# A minibinder against the chaperone IbpA

The starting design is an 86-residue helical minibinder that sits against strands and adjoining loops of IbpA, an HSP20-family molecular chaperone from Candidatus Kryptonia. All structures and effects described here are computed predictions and may not reflect real binding.

Target sequence: MLKDKAITKKSFTTYITPPADLYETKDSYMIFLDMPGVSRDDLNVKVVDNRLIVQGKFEITKPKDSEVLFSELEKGEYRREFILSGDIDRNKIEAKLVNGVLTLTLAKREESKEIEIKIN

Starting design: SEYLEYLIERFRKAALSNSEDADEEAEELAREILDEVKRILSKVDDEAKKEEIKLEVKTALNSLRRGERRIALFYFLNIQKELQAL

A model of the two together, with the target as the first chain:
């Protein structure tokens, strides 16, 4: 039977741990993730318990001229998790995606909400 | 522990270095840090805290295997703070 040859293209998901780096500033930690091919609509950043979870989906573009004999639709998904230290304020996490680089800014908790009181 | 502080400070210098030997030095120091953390944890009765710290150590080592020395440093510094609070 030759009817099976009309099989549609298969979709495969390749899972990638994106390269990352981290810098500490006075008031924050900054994490940079290389996630080329991800648009903002396909990016998900969330906090669950003490974990910061990053997911980003993309499609892999293939050259056209040789696809008749070997044609696959490939999808990629970046996945990365970070354990948040206790000095991070989970309510003050910012994410910015620019030119395939995700920048996460993790504000440090104020150790205490101290208000300096001047004595006149 | 003063010895753990010493190891982590040496690791920090390796992690921030552009030297060609920095990866190997950081890996060696990470193994020494792991051993010292295990020694400290052997005196800790809180099993939930022990498992939490062991997970952070594993995560730091995974980051180091990827060449992400500053991320590994981030975890080692947090582990030090947690051990000091015990």
């Amino acid at each position: 039977m030759l009817k099976d040859k009309a099989i549609t293209k298969k979709s495969f998901t390749t899972y990638i741990t994106p390269p990352a780096d981290l810098y500490e500033t006075k008031d924050s930690y900054m994490i940079f993730l290389d996630m080329p091919g991800v648009s903002r609509d396909d990016l998900n950043v969330k906090v669950v318990d003490n974990r910061l979870i990053v997911q980003g989906k993309f499609e892999i573009t293939k050259p056209k001229d040789s696809e008749v004999l070997f044609s696959e639709l490939e999808k990629g998904e970046y996945r990365r998790e970070f354990i948040l230290s206790g000095d991070i304020d989970r309510n003050k996490i910012e994410a910015k995606l620019v030119n395939g680089v995700l920048t996460l800014t993790l504000a440090k908790r104020e150790e205490s909400k101290e208000i300096e009181i001047k004595i006149n | 522990s003063e010895y753990l502080e010493y190891l982590i400070e040496r690791f920090r210098k390796a992690a921030l270095s552009n030297s060609e030997d920095a990866d190997e030095e950081a890996e060696e120091l990470a193994r020494e840090i792991l051993d010292e953390v295990k020694r400290i944890l052997s005196k800790v009765d809180d099993e939930a805290k022990k498992e939490e710290i062991k997970l952070e150590v594993k995560t730091a080592l995974n980051s180091l295997r990827r060449g992400e020395r500053r991320i590994a440093l981030f975890y080692f510094l947090n582990i030090q703070k947690e051990l000091q609070a015990l």

Binder helix 4 supplies most of the interface, running from Arg70, paired with target Asp21, to Lys81, paired with target Asp87. Helix 3 leans on target Ile83 and Thr17. In the loop between these helices, Glu68 forms a salt bridge with target Arg80 and a hydrogen bond to the backbone of target Ala20.

## Helices 3 and 4 across the target's strands

Problem: In helix 4, Tyr75 rests on target Ile83 and hydrogen-bonds to its backbone, while Lys81 pairs with target Asp87. Should I worry about making Y75F and K81R together?

Solution: Yes, binding is predicted to worsen sharply, with no reliable pose. Losing the tyrosine hydroxyl is a plausible cause, but the two effects cannot be separated. The starting design remains the parent, on which variants are built until one improves on it.

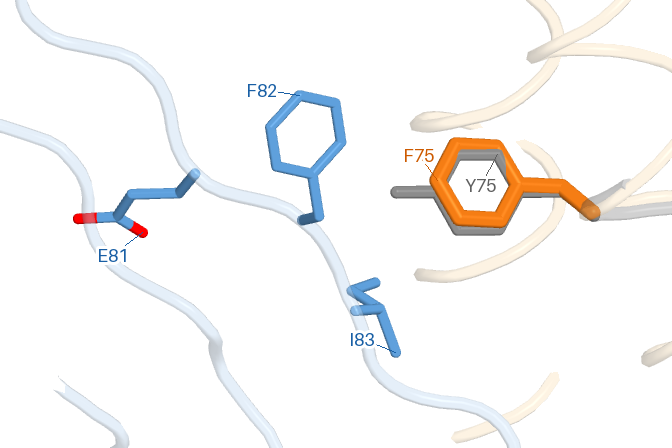
Y75F is overlaid on the parent's pose, with the old side chain gray, the new one orange, and target Glu81, Phe82 and Ile83 blue. These views use one predicted model apiece and draw its polar contacts as dashes; the description keeps to bonds found in a majority of the models.

Problem: Ser63 in helix 3 grazes target Arg80. After S63D, does the binder hold on more or less avidly?

Solution: Less avidly, the prediction suggests, even though Asp63 gains a salt bridge with Arg80. Binder Glu68 already pairs with that arginine, so a second carboxylate may compete with it.

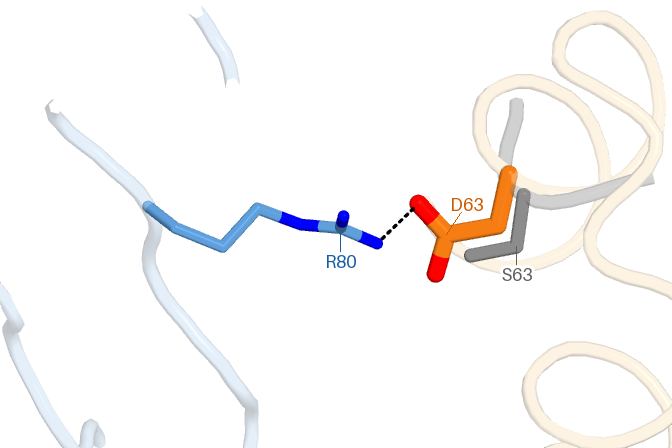
S63D is shown beside target Arg80.

Problem: Arg66 in helix 3 lies against target Thr17, near the like charge of target Arg80. Could you tell me whether R66Q improves affinity?

Solution: No, predicted affinity drops steeply, and the binder cannot be placed with confidence. Arginine's fit against Thr17 may outweigh any repulsion from Arg80.

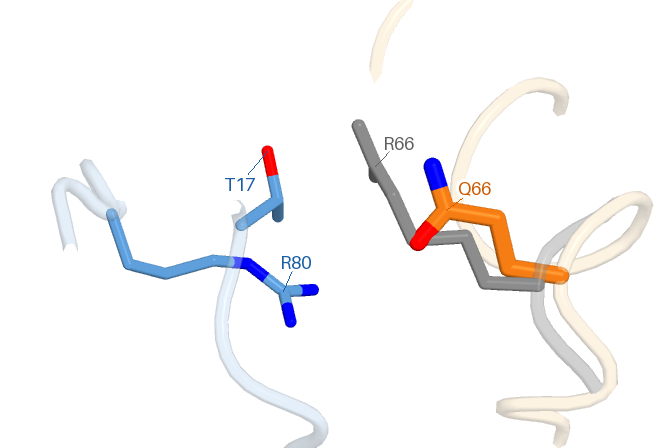
R66Q appears with target Thr17 and Arg80.

Problem: Arg70 in helix 4 pairs with target Asp21, and both leans on and hydrogen-bonds to target Tyr23. Is R70M bad news for binding?

Solution: Yes, predicted binding suffers badly, and no dependable pose emerges. Methionine is long but lacks arginine's charge and hydrogen-bond donors, which this patch probably needs.

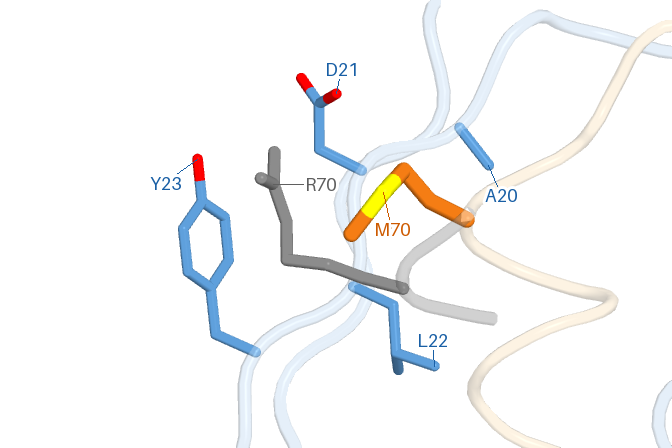
R70M is drawn with target Ala20, Asp21, Leu22 and Tyr23.

Problem: Ile40 in helix 2 has no lasting target contact, while binder Tyr75 holds target Ile83. Is there reason to fear I40L with Y75N?

Solution: Yes, binding is expected to be much weaker, and the placement becomes uncertain. Asparagine may be too short to stand in for tyrosine, though I40L could also contribute.

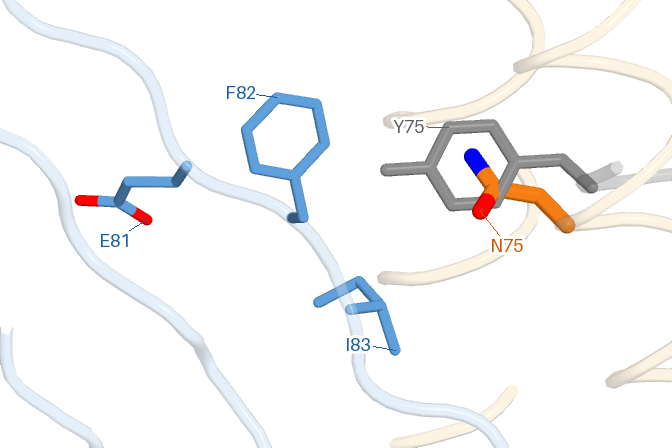
Y75N is shown near target Glu81, Phe82 and Ile83.

## Along helix 4 and around the rim

Problem: Binder Lys81 forms a salt bridge with target Asp87. Is binding tighter or looser after K81E?

Solution: Far looser, as modelled. Glu81 keeps no stable target contact, probably because the charge reversal turns attraction to Asp87 into repulsion.

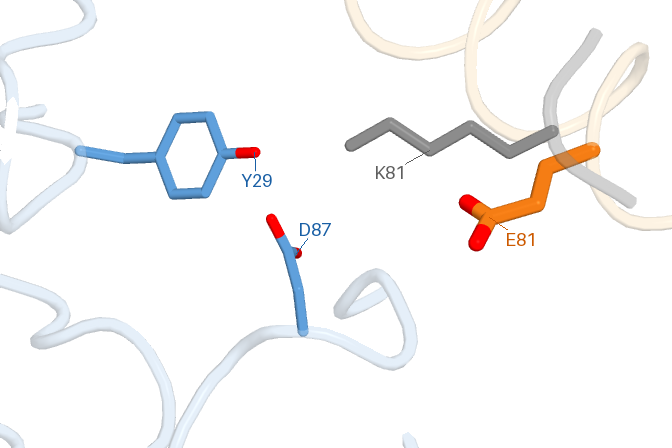
K81E appears with target Tyr29 and Asp87.

Problem: Leu77 in helix 4 makes no consistent contact with the target. Would L77K improve affinity?

Solution: Yes, predicted affinity improves. Lys77 reaches target Glu24 and forms a salt bridge, apparently adding an attraction without sacrificing an existing one. This variant becomes the parent.

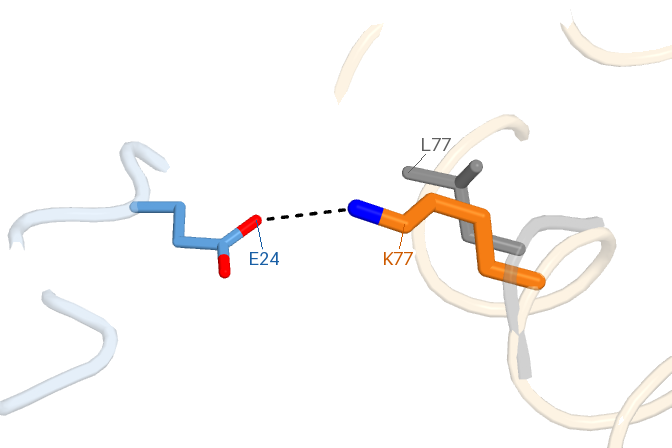
L77K is shown beside target Glu24.

Problem: Glu52 in helix 3 only brushes target Asn50. Does E52D spell trouble?

Solution: No, predicted binding is about the same. The shorter Asp52 loses that faint contact, which presumably contributes little. The parent keeps Glu52.

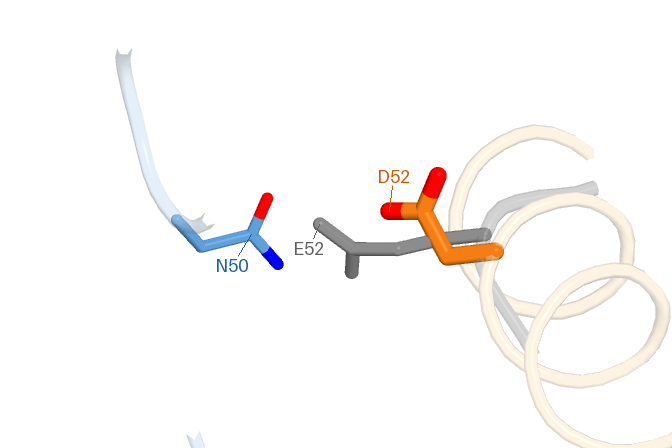
E52D is drawn with target Asn50.

Problem: Phe74 in helix 4 nestles among target Leu22, Tyr29, Ser85 and Ile88. Should I worry that F74Y might wreck binding?

Solution: No, it is predicted to enhance it. Tyr74 keeps the packing, except on Ile88, and hydrogen-bonds to the target backbone at Ile83 and Ser85. Binder Asn78 also gains a hydrogen bond to Ser85. The new hydroxyl likely satisfies backbone groups bordering a hydrophobic patch. F74Y joins L77K in the parent.

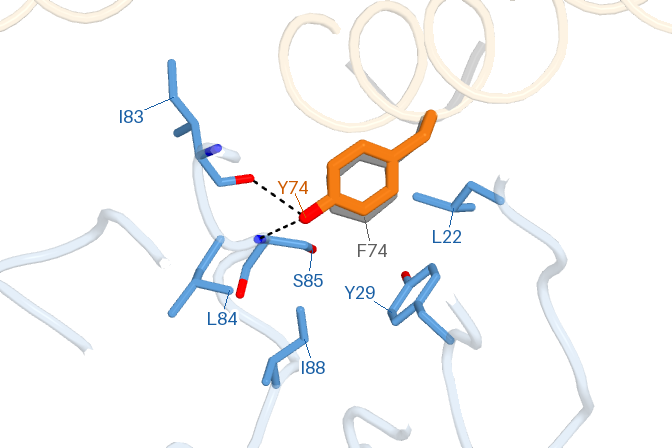
F74Y is shown among target Leu22, Tyr29, Ile83, Leu84, Ser85 and Ile88.

Problem: Glu51 in helix 3 has no regular partner on the target. After E51R, is binding more or less avid?

Solution: Apparently neither, as the prediction hardly moves. Arg51 finds no partner either, which may explain the tolerance. The substitution is not carried forward.

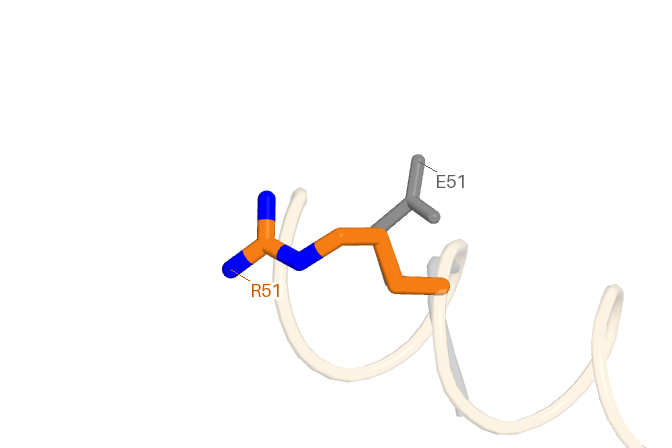
E51R is shown with no target residue close enough to draw.

## The surfaces around target Tyr23 and Ile83

Problem: Binder Arg70 engages target Asp21, Leu22 and Tyr23, and its neighbour Ile71 covers target Ala20, Asp21 and Leu22. Can you say whether R70Q with I71M raises affinity?

Solution: No, computed affinity falls. Gln70 merely skims Leu22, Met71 lies against target Ala20, Leu22 and Phe82, and binder Thr59 settles onto target Ile83. This packing may not repay the loss of arginine's polar contacts, though neither substitution is tested alone.

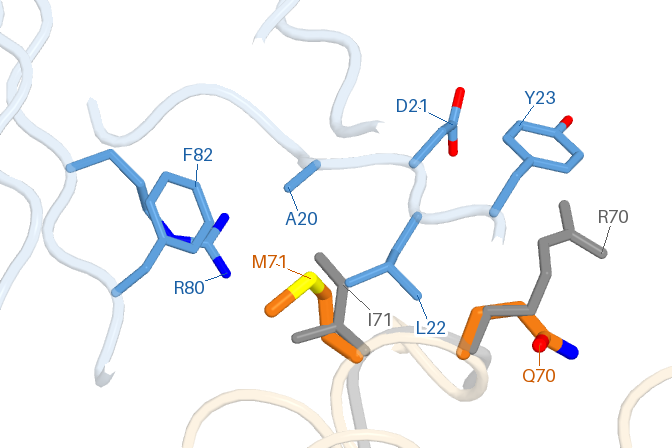
R70Q and I71M appear with target Ala20, Asp21, Leu22, Tyr23, Arg80 and Phe82.

Problem: Leu16 in helix 1 has no persistent target contact, and Thr59 in helix 3 touches target Ile83 only lightly in the parent. Is L16Y with T59A bad news?

Solution: No, good news: predicted binding rises. Tyr16 rests against target Tyr23, while Ala59 still just grazes Ile83. Binder Lys81 gains a hydrogen bond to target Tyr29, although binder Leu55 and Ile71 lose their packing on target Ile83 and Leu22, respectively. The new aromatic contact may help, but the gain belongs to the pair, and both enter the parent.

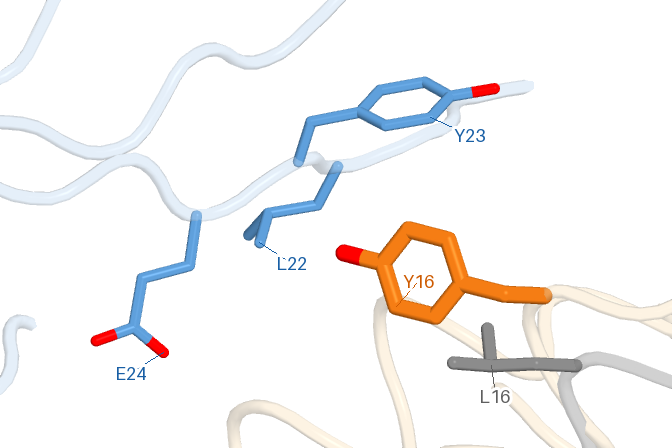
L16Y is shown with target Leu22, Tyr23 and Glu24.

Problem: Binder Ile71 now sits on target Ala20 and Asp21, and Tyr75 still holds target Ile83. Should I71M with Y75W concern me?

Solution: Yes, predicted binding is far worse, with no trustworthy pose. Tryptophan may be too bulky and cannot offer tyrosine's hydroxyl, but methionine's share in the loss is unknown.

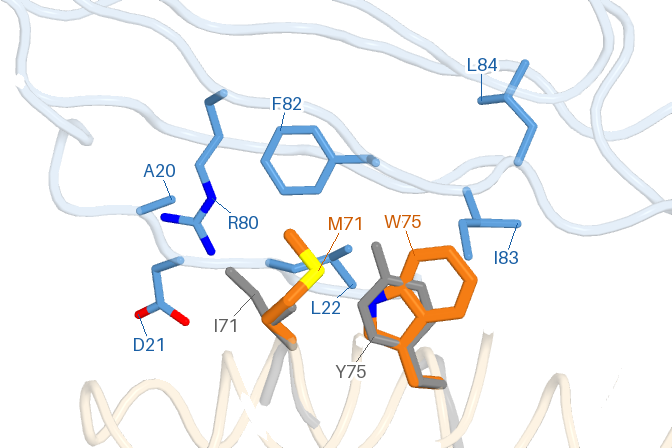
I71M and Y75W are overlaid on the parent's pose beside target Ala20, Asp21, Leu22, Phe82 and Ile83.

Problem: Binder Arg70 retains its links to target Asp21 and Tyr23. Does R70E tighten or loosen the hold?

Solution: It is predicted to loosen it. Glu70 scarcely reaches target Leu22 and Tyr23. Binder Tyr16 also loses its packing on Tyr23, Ile71 its packing on Asp21, and Lys81 its hydrogen bond to target Tyr29. Losing arginine's bonds probably unsettles the wider interface, though the contacts do not explain why methionine's earlier penalty is larger.

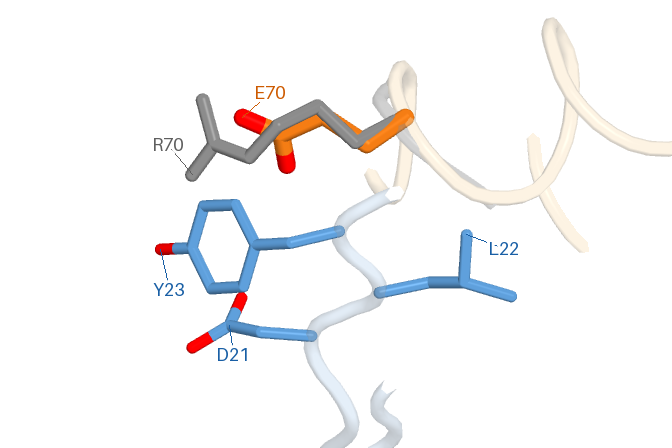
R70E is drawn with target Asp21, Leu22 and Tyr23.

Problem: Binder Arg70 grips target Asp21 and Tyr23, while Tyr74 lies on target Leu22 and Tyr29 and bonds to the backbone of Ile83 and Ser85. Would R70V with Y74Q improve affinity?

Solution: No, modelled affinity plunges, and the pose is unresolved. Valine cannot form a salt bridge and glutamine has no ring, so either or both could be responsible.

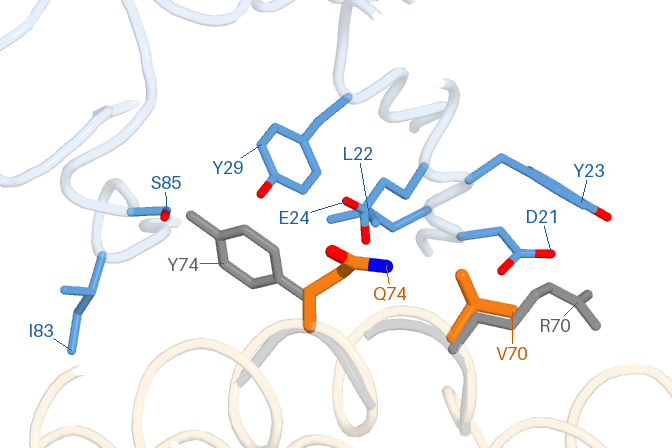
R70V and Y74Q are overlaid on the parent's pose near target Asp21, Leu22, Tyr23, Tyr29, Ile83 and Ser85.

Problem: Binder Arg66 and Tyr75 rest on target Thr17 and Ile83, respectively, each hydrogen-bonding to its partner's backbone. Frankly, is R66E with Y75R bad for binding?

Solution: Yes, predicted binding suffers greatly, leaving no convincing pose. Glutamate cannot donate arginine's hydrogen bond, and Arg75 would put a charge against hydrophobic Ile83. Either may contribute.

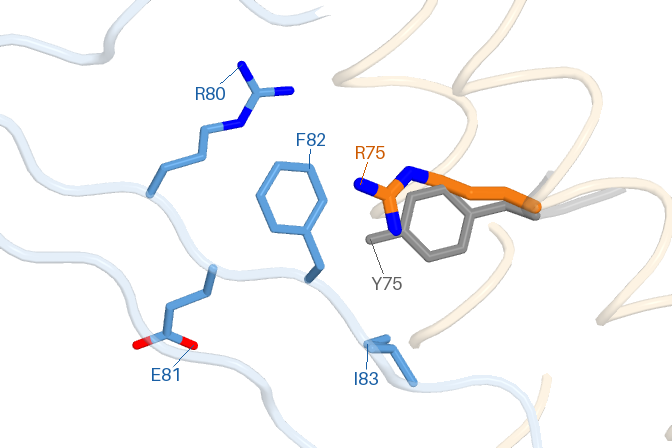
Y75R is overlaid on the parent's pose with target Arg80, Glu81, Phe82 and Ile83.

## The interface as a whole

The best design carries L16Y, T59A, F74Y and L77K. It is predicted to bind far better than the start, with a confidently modelled interface.

Final design: SEYLEYLIERFRKAAYSNSEDADEEAEELAREILDEVKRILSKVDDEAKKEEIKLEVKAALNSLRRGERRIALYYFKNIQKELQAL

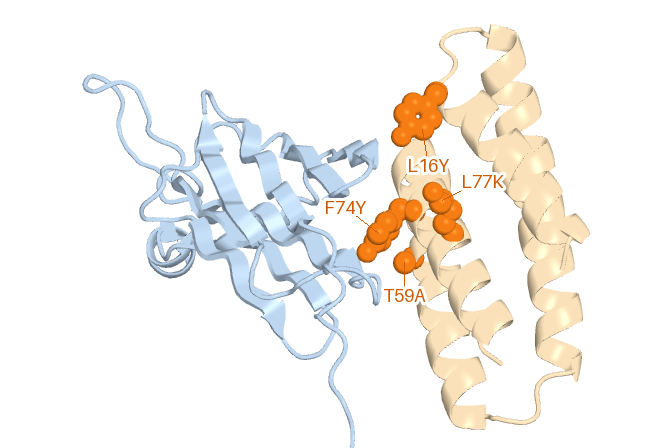
The final complex shows the target in pale blue and the binder in pale orange, with side chains that differ from the start as orange spheres.

The predictions favor positive side chains along helix 4 facing the target's acids: Arg70 with Asp21, Lys77 with Glu24, and Lys81 with Asp87. They also favor tyrosine at binder position 74, combining ring packing with hydrogen bonds to the target backbone. Binder Tyr75 seems to do similar work at target Ile83, and Tyr16 adds an aromatic contact with target Tyr23, though both positions are only changed alongside others. Arg66 is worth keeping against target Thr17 despite the nearby like charge. Binder Glu68 and Ile71 also sit in the interface, but their individual importance is untested.

The predictions argue against replacing either of those arginines, stripping the tyrosines from helix 4, or placing acids at binder positions 63, 70 or 81.